Client: Which surface of the target does this nanobody cover?

Consultant: It covers one face of a helix, the neighbouring strand and the loop between them. The target is a heavy-metal-associated domain-containing protein from Cyanobacteriota, and the sequence may be just one domain of it. All structures and binding effects here are computed predictions, with no laboratory measurement behind them.

Client: Here is the target sequence: MPIQLYVPSIICKNCADKVAQAIVNTDPKAAVKIDLETKHVEAETQATELAVRTAIAAIGTQSTKKRLRK

And here is the starting nanobody: QVQLVESGGGSVQAGGSLRLSCAASGYTSSIYFMGWFRQAPGKEREGVAALRTSGGSTYYADSVKGRFTVSLDNAKNTVYLQMNSLKPEDTALYYCAATSFYINDRLDPELYNYWGQGTQVTVSA

Here is the predicted structure of the unmutated complex.
Amino acid sequence: MPIQLYVPSIICKNCADKVAQAIVNTDPKAAVKIDLETKHVEAETQATELAVRTAIAAIGTQSTKKRLRK
Amino acid sequence: QVQLVESGGGSVQAGGSLRLSCAASGYTSSIYFMGWFRQAPGKEREGVAALRTSGGSTYYADSVKGRFTVSLDNAKNTVYLQMNSLKPEDTALYYCAATSFYINDRLDPELYNYWGQGTQVTVSA
Repeated sequence: MPIQLYVPSIICKNCADKVAQAIVNTDPKAAVKIDLETKHVEAETQATELAVRTAIAAIGTQSTKKRLRK
Repeated sequence: QVQLVESGGGSVQAGGSLRLSCAASGYTSSIYFMGWFRQAPGKEREGVAALRTSGGSTYYADSVKGRFTVSLDNAKNTVYLQMNSLKPEDTALYYCAATSFYINDRLDPELYNYWGQGTQVTVSA
């Protein structure tokens, strides 16, 4: 399953691109999709959620796990 | 939804040139990368060239570096592939592709989620 996070500090495309780049640096096969309106981040990756959230935190940005309904 | 329409394929003698075009329409503002892929008979689809739609960075397979140039006309939402010094080994069905994902491995066809129907390029010895 892809990792899904809420990153409230994403307010523009440049901010979103920095978050996306941080995530893809953790796994060269990662694919990241960001919705600027909802601030949701979807990451298809073999990296753990902890590693992804750590990478996002390292650029000075916070994240929370997005609650998913089936 | 993004629609991609390729054109410009054809037959050419070795050493010749062709220019492929790929017009994009639909939700194109969501696209991070666009590129060209090719598949020869009996082989797997492989990445040829790609570019980042923001900032214009380009990426090439080693087999085409120095001969092929990918470019983007933002006003027309059209990606071009200029193919020079063509070789018989370049013969393949060429696909335009786009991805709405931010990716690191820009020439991996599995990371692209929109595809054209392909245009044939045939290079005679």

How do they meet?

Consultant: I number each chain sequentially, without an antibody scheme. The nanobody's CDR3 lies across the target's helix residues A20, Q21 and V24, loop residues P28 and K29, and strand residues A31, V32 and K33. The binder's D105 and D108 form salt bridges with target K29, and its R52, in CDR2, forms one with target D17.

Client: What does the binder mutation Y102I do?

Consultant: Y102, in CDR3, rests against the target's A20, Q21, V24 and V32, hydrogen-bonds to Q21, and shares a backbone-to-backbone hydrogen bond with V32. With isoleucine, predicted binding is weaker than for the starting design. The mutant cannot be placed reliably on the target, so its contacts are unknown. A shorter, branched side chain may fail to span helix and strand as the ring does.

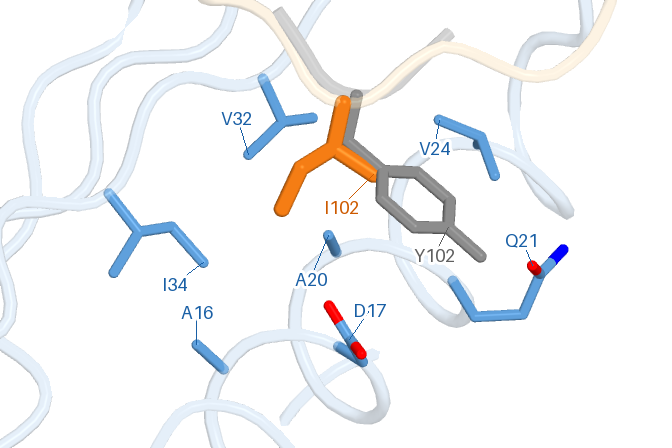
Y102I is shown near target A20, Q21, V24 and V32, with the old side chain gray, the new one orange and target residues blue. Dashes in these pictures mark polar contacts in a single prediction; the text follows the consensus of the predictions, so the two can differ.

Client: And F101I, next door?

Consultant: The binder's F101 lies along the target strand at A31, V32 and K33. This mutation is expected to reduce affinity. No dependable binding geometry emerges, but isoleucine keeps the hydrophobic character, so I suspect the flat ring matters.

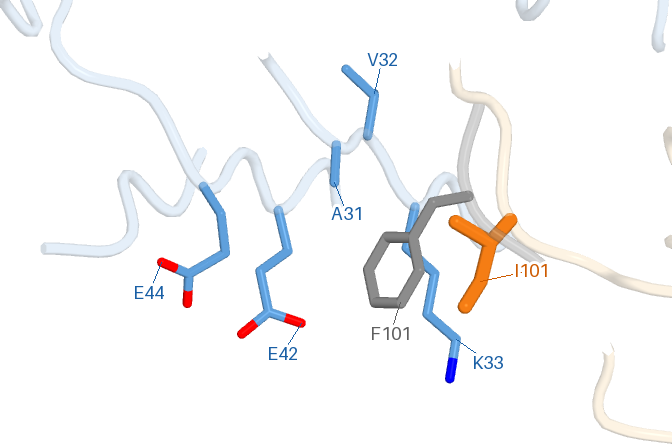
F101I is shown with target A31, V32, K33, E42 and E44.

Client: What about L111V?

Consultant: L111, further along CDR3, only grazes the target's K29 and A31. Valine is inferior by the score. The mutant's placement is uncertain, and such light contacts don't explain the result. Leucine might help support the loop's shape.

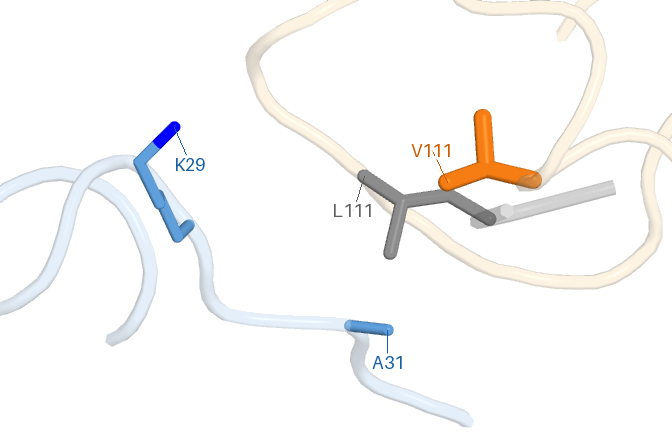
L111V is shown with target K29 and A31.

Client: How does F101V fare?

Consultant: It replaces the same ring over target A31, V32 and K33, and it is a predicted loss. The model again settles on no clear arrangement. Like isoleucine, valine branches close to the backbone and probably covers too little of the strand.

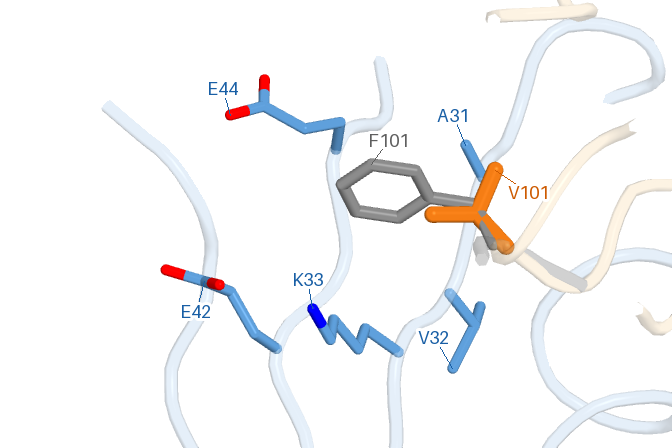
F101V is shown with target A31, V32, K33, E42 and E44.

Client: What happens with Y32W in CDR1?

Consultant: The binder's Y32 just brushes the target's K13, D17, V32 and I34. The mutant is predicted to bind more tightly and becomes the best design so far. Tryptophan sits against target K13, A16 and D17. Hydrogen bonds also appear elsewhere, from the binder's S29 backbone to K13 and from its S54 and Y102 to D17. The larger ring probably fills space beside the helix and helps seat the neighbouring loops.

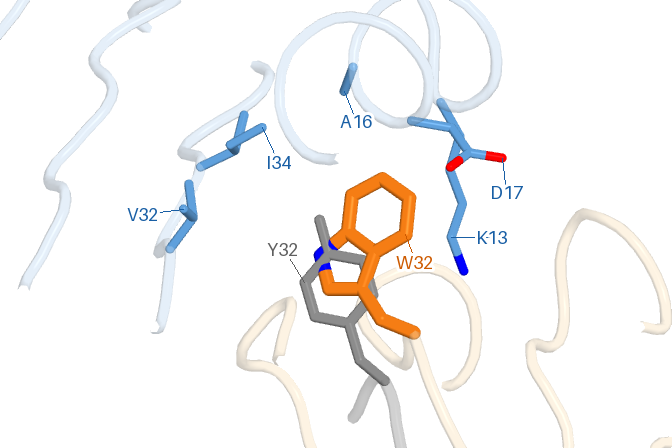
Y32W is shown with target K13, A16, D17, V32 and I34.

Client: Suppose that design then takes W32F.

Consultant: That swaps the tryptophan on target K13, A16 and D17 for a single ring. Predicted binding is weaker, so W32 stays. Phenylalanine touches target A16 and I34 instead. The binder's T53 gains a hydrogen bond to K13, but its S29 loses one to K13, Y102 one to D17, and N104 one to the backbone of target V24. Both single rings trail tryptophan, which suggests that size counts here.

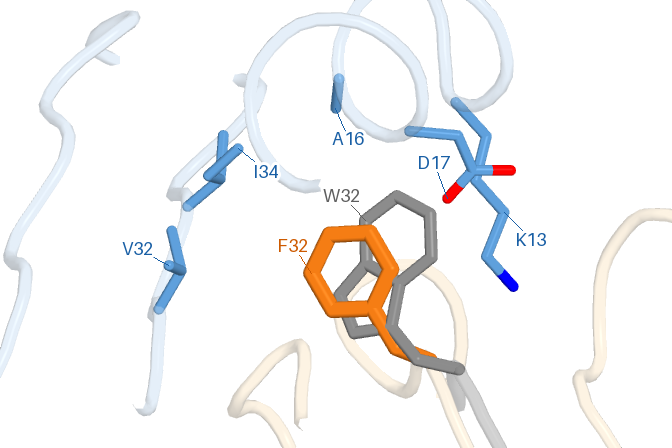
W32F is shown with target K13, A16, D17, V32 and I34.

Client: What about Y102F, with W32 in place?

Consultant: The binder's Y102 now hydrogen-bonds to target D17 and Q21, contacts those two plus A20, V24 and V32, and keeps its backbone bond to V32. Removing its hydroxyl is expected to enhance affinity, making Y32W+Y102F the best design so far.

Phenylalanine keeps the packing and the backbone bond. The binder's W32 now reaches target I34, its R52 hydrogen-bonds to Q21 and its T53 to K13, while N104 loses its bond to the V24 backbone. My reading is that this largely nonpolar spot suits a plain ring, with R52 taking over as Q21's partner.

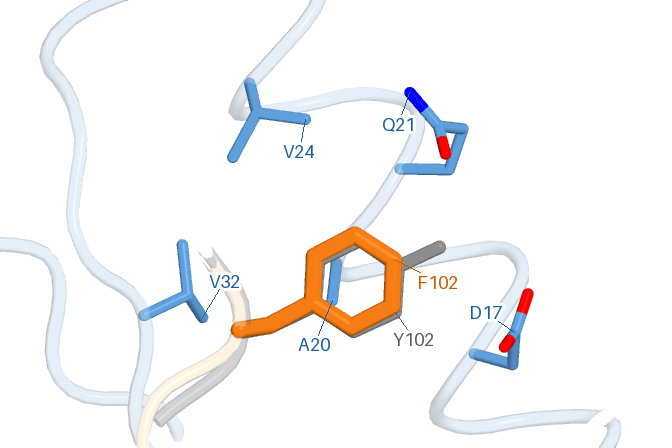
Y102F is shown with target D17, A20, Q21, V24 and V32.

Client: How does R52S compare with that double mutant?

Consultant: The binder's R52 makes the salt bridge to target D17 and the hydrogen bond to Q21. Serine is predicted to bind more weakly. It has no lasting contact with the target, and the binder's S54 loses a hydrogen bond to target N14, although N104 gains contact with V24. Serine presumably lacks both the reach and the charge to engage D17.

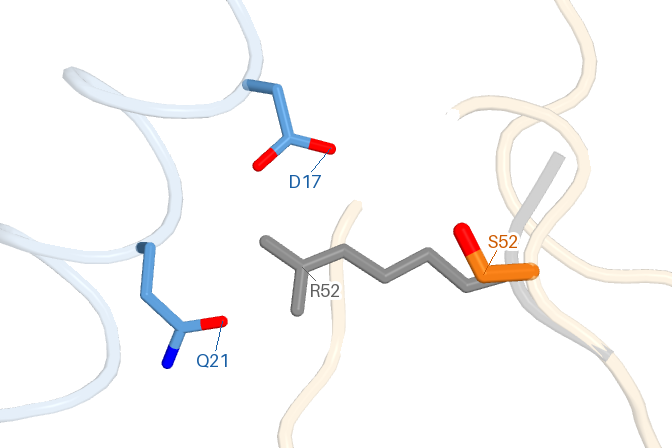
R52S is shown with target D17 and Q21.

Client: And S54G, also in CDR2?

Consultant: S54 hydrogen-bonds to target N14 and sits against D17. The result is a large predicted loss. Glycine makes no consistent contact, and the binder's S29 loses its backbone bond to target K13. Removing the side chain takes away a polar anchor and may also make CDR2 too flexible.

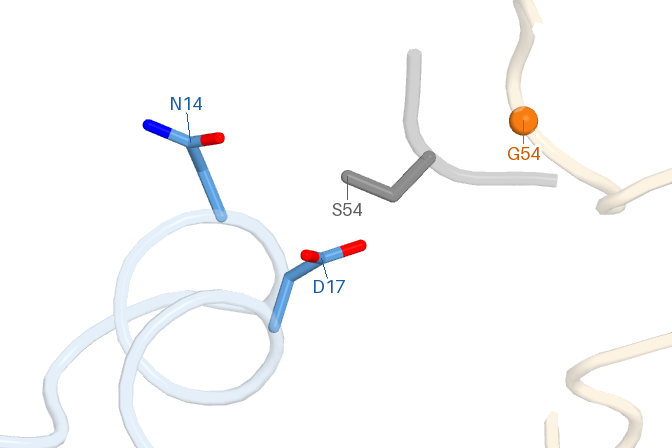
S54G is shown with target N14 and D17.

Client: What does N104V do?

Consultant: In the best design so far, CDR3's N104 leans on P28 in the target loop. With valine, predicted binding is much weaker. There is no trustworthy structure to inspect. Valine's early branching or its lack of polar groups could disturb this part of CDR3.

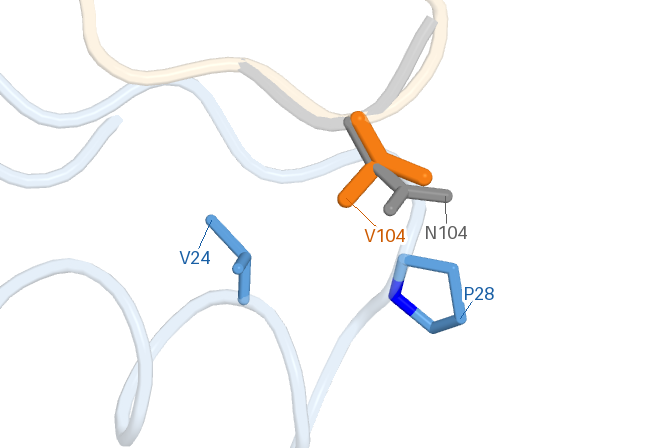
N104V is shown with target V24 and P28.

Client: What about F102P?

Consultant: The binder's F102 contacts target D17, A20, Q21, V24 and V32, and bonds to the V32 backbone. Proline is expected to reduce affinity sharply. The binding mode is unresolved, but proline removes the aromatic ring, restricts the backbone and has no amide hydrogen to donate. Any of these could hurt where two backbones meet.

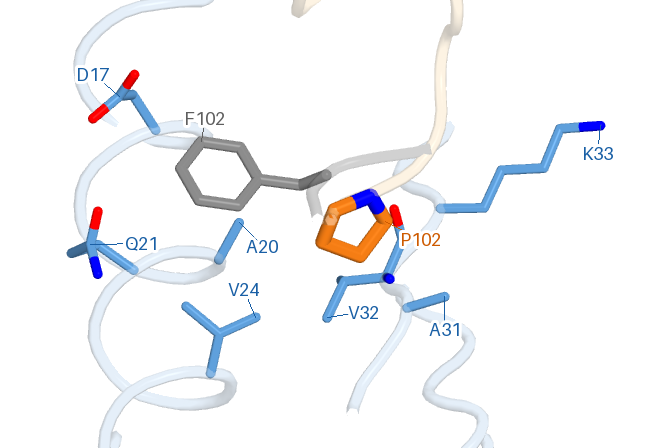
F102P, laid onto the earlier design's pose, is shown with target residues including A20, Q21, V24 and V32.

Client: And F102I?

Consultant: It replaces that same ring between the target's helix and V32, and it is far inferior by the score. The model finds no convincing fit. Isoleucine has now trailed both tyrosine and phenylalanine, so hydrophobicity alone seems insufficient here.

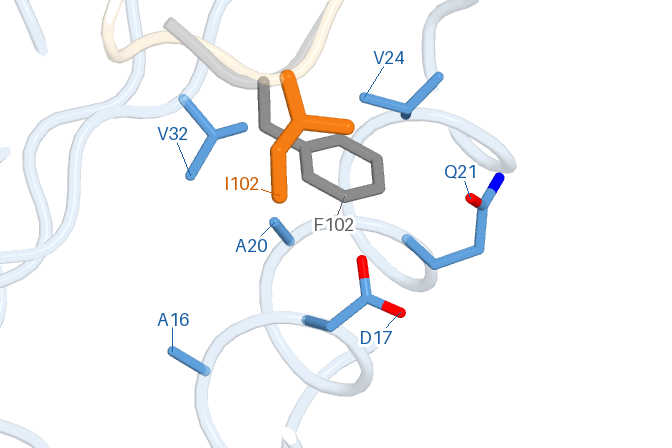
F102I is shown with target A16, D17, A20, Q21, V24 and V32.

Client: How about S54F?

Consultant: This exchanges the serine that bonds to target N14 and touches D17 for a bulky ring. The mutant is predicted to bind more weakly. Phenylalanine lies against both residues but cannot make serine's hydrogen bond. The binder's T53 also loses its bond to target K13, while N104 gains contact with V24. Taken with glycine, this suggests that contact helps somewhat, but a small hydroxyl suits these polar neighbours better.

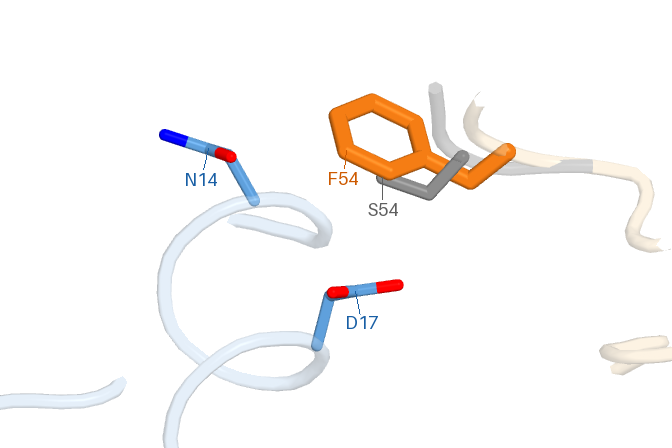
S54F is shown with target N14 and D17.

Client: What does F102K do?

Consultant: It puts a positive charge in place of the ring that touches target D17, A20, Q21, V24 and V32. That is a large predicted loss. No reliable complex emerges. Although acidic D17 is close, a flexible, charged chain is probably a poor substitute for a ring against alanine and valines.

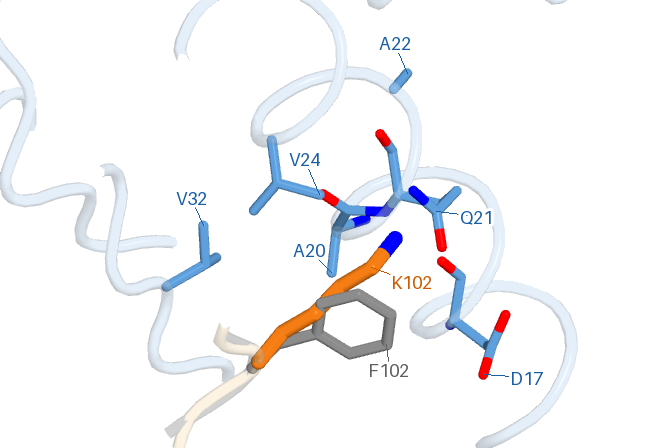
F102K, laid onto the earlier design's pose, is shown with target residues including D17, A20, Q21, V24 and V32.

Client: And F101Y?

Consultant: In the double mutant, the binder's F101 lies on target A31 and K33. Predicted binding is stronger with tyrosine, so the mutation joins the best design so far. Tyrosine touches the same two residues, so the contacts don't explain the gain. It keeps the ring that isoleucine and valine lacked, and its hydroxyl may suit the polar surroundings of K33.

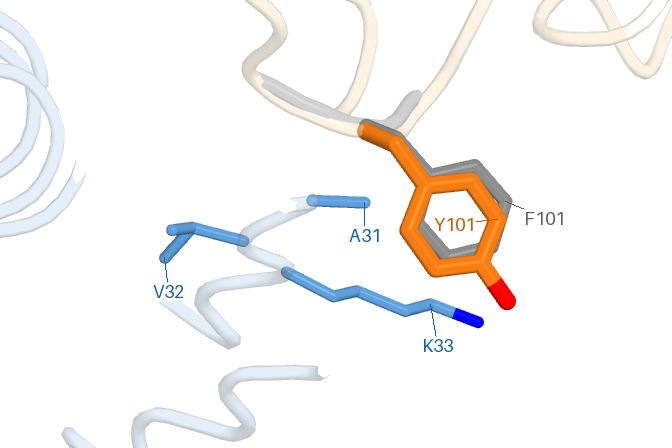
F101Y is shown with target A31, V32 and K33.

Client: What about N104T on that design?

Consultant: Here the binder's N104 rests on target V24. Threonine is expected to reduce affinity, so asparagine stays. The new side chain touches target P28 and hydrogen-bonds to its backbone, so an added bond does not guarantee a predicted gain. Threonine and valine both branch next to the backbone, a shape that may fit this position poorly.

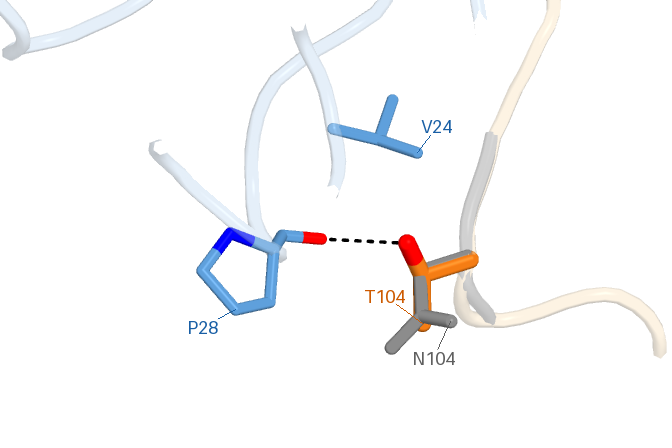
N104T is shown with target V24 and P28.

Client: Which design comes out best overall?

Consultant: Y32W+F101Y+Y102F is far superior to the start by the score, though its predicted interface carries only moderate confidence. Its sequence is: QVQLVESGGGSVQAGGSLRLSCAASGYTSSIWFMGWFRQAPGKEREGVAALRTSGGSTYYADSVKGRFTVSLDNAKNTVYLQMNSLKPEDTALYYCAATSYFINDRLDPELYNYWGQGTQVTVSA

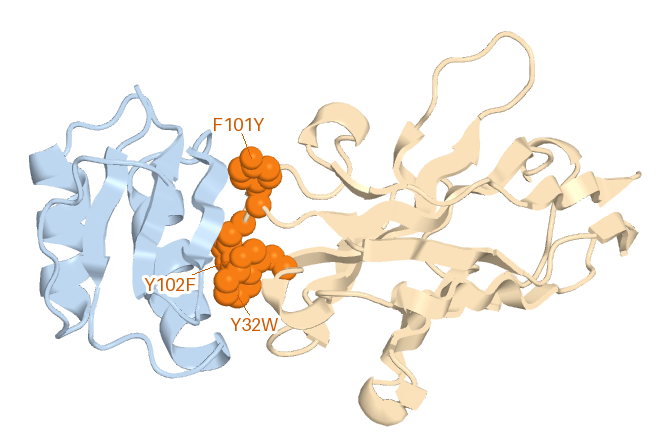
The final complex is shown with the target pale blue, the binder pale orange, and the side chains that differ from the start as orange spheres.

Client: So what does this target want from a binder?

Consultant: The predictions favor aromatic rings at three binder positions. Tryptophan at 32 covers target K13, A16, D17 and I34. Tyrosine at 101 lies on target A31 and K33. Phenylalanine at 102 spans target A20, Q21, V24 and V32, while its backbone pairs with V32.

Around the rings, they favor polar partners for the target helix: arginine at binder position 52 for D17 and Q21, and serine at 54 for N14 and D17. The binder's D105 keeps its salt bridge to target K29, though no mutant tests its importance.

They also favor keeping the binder's N104 and L111, despite modest contacts. They argue against branched aliphatic residues at 101 and 102, proline or lysine at 102, a smaller ring at 32, serine at 52, glycine or phenylalanine at 54, and valine or threonine at 104.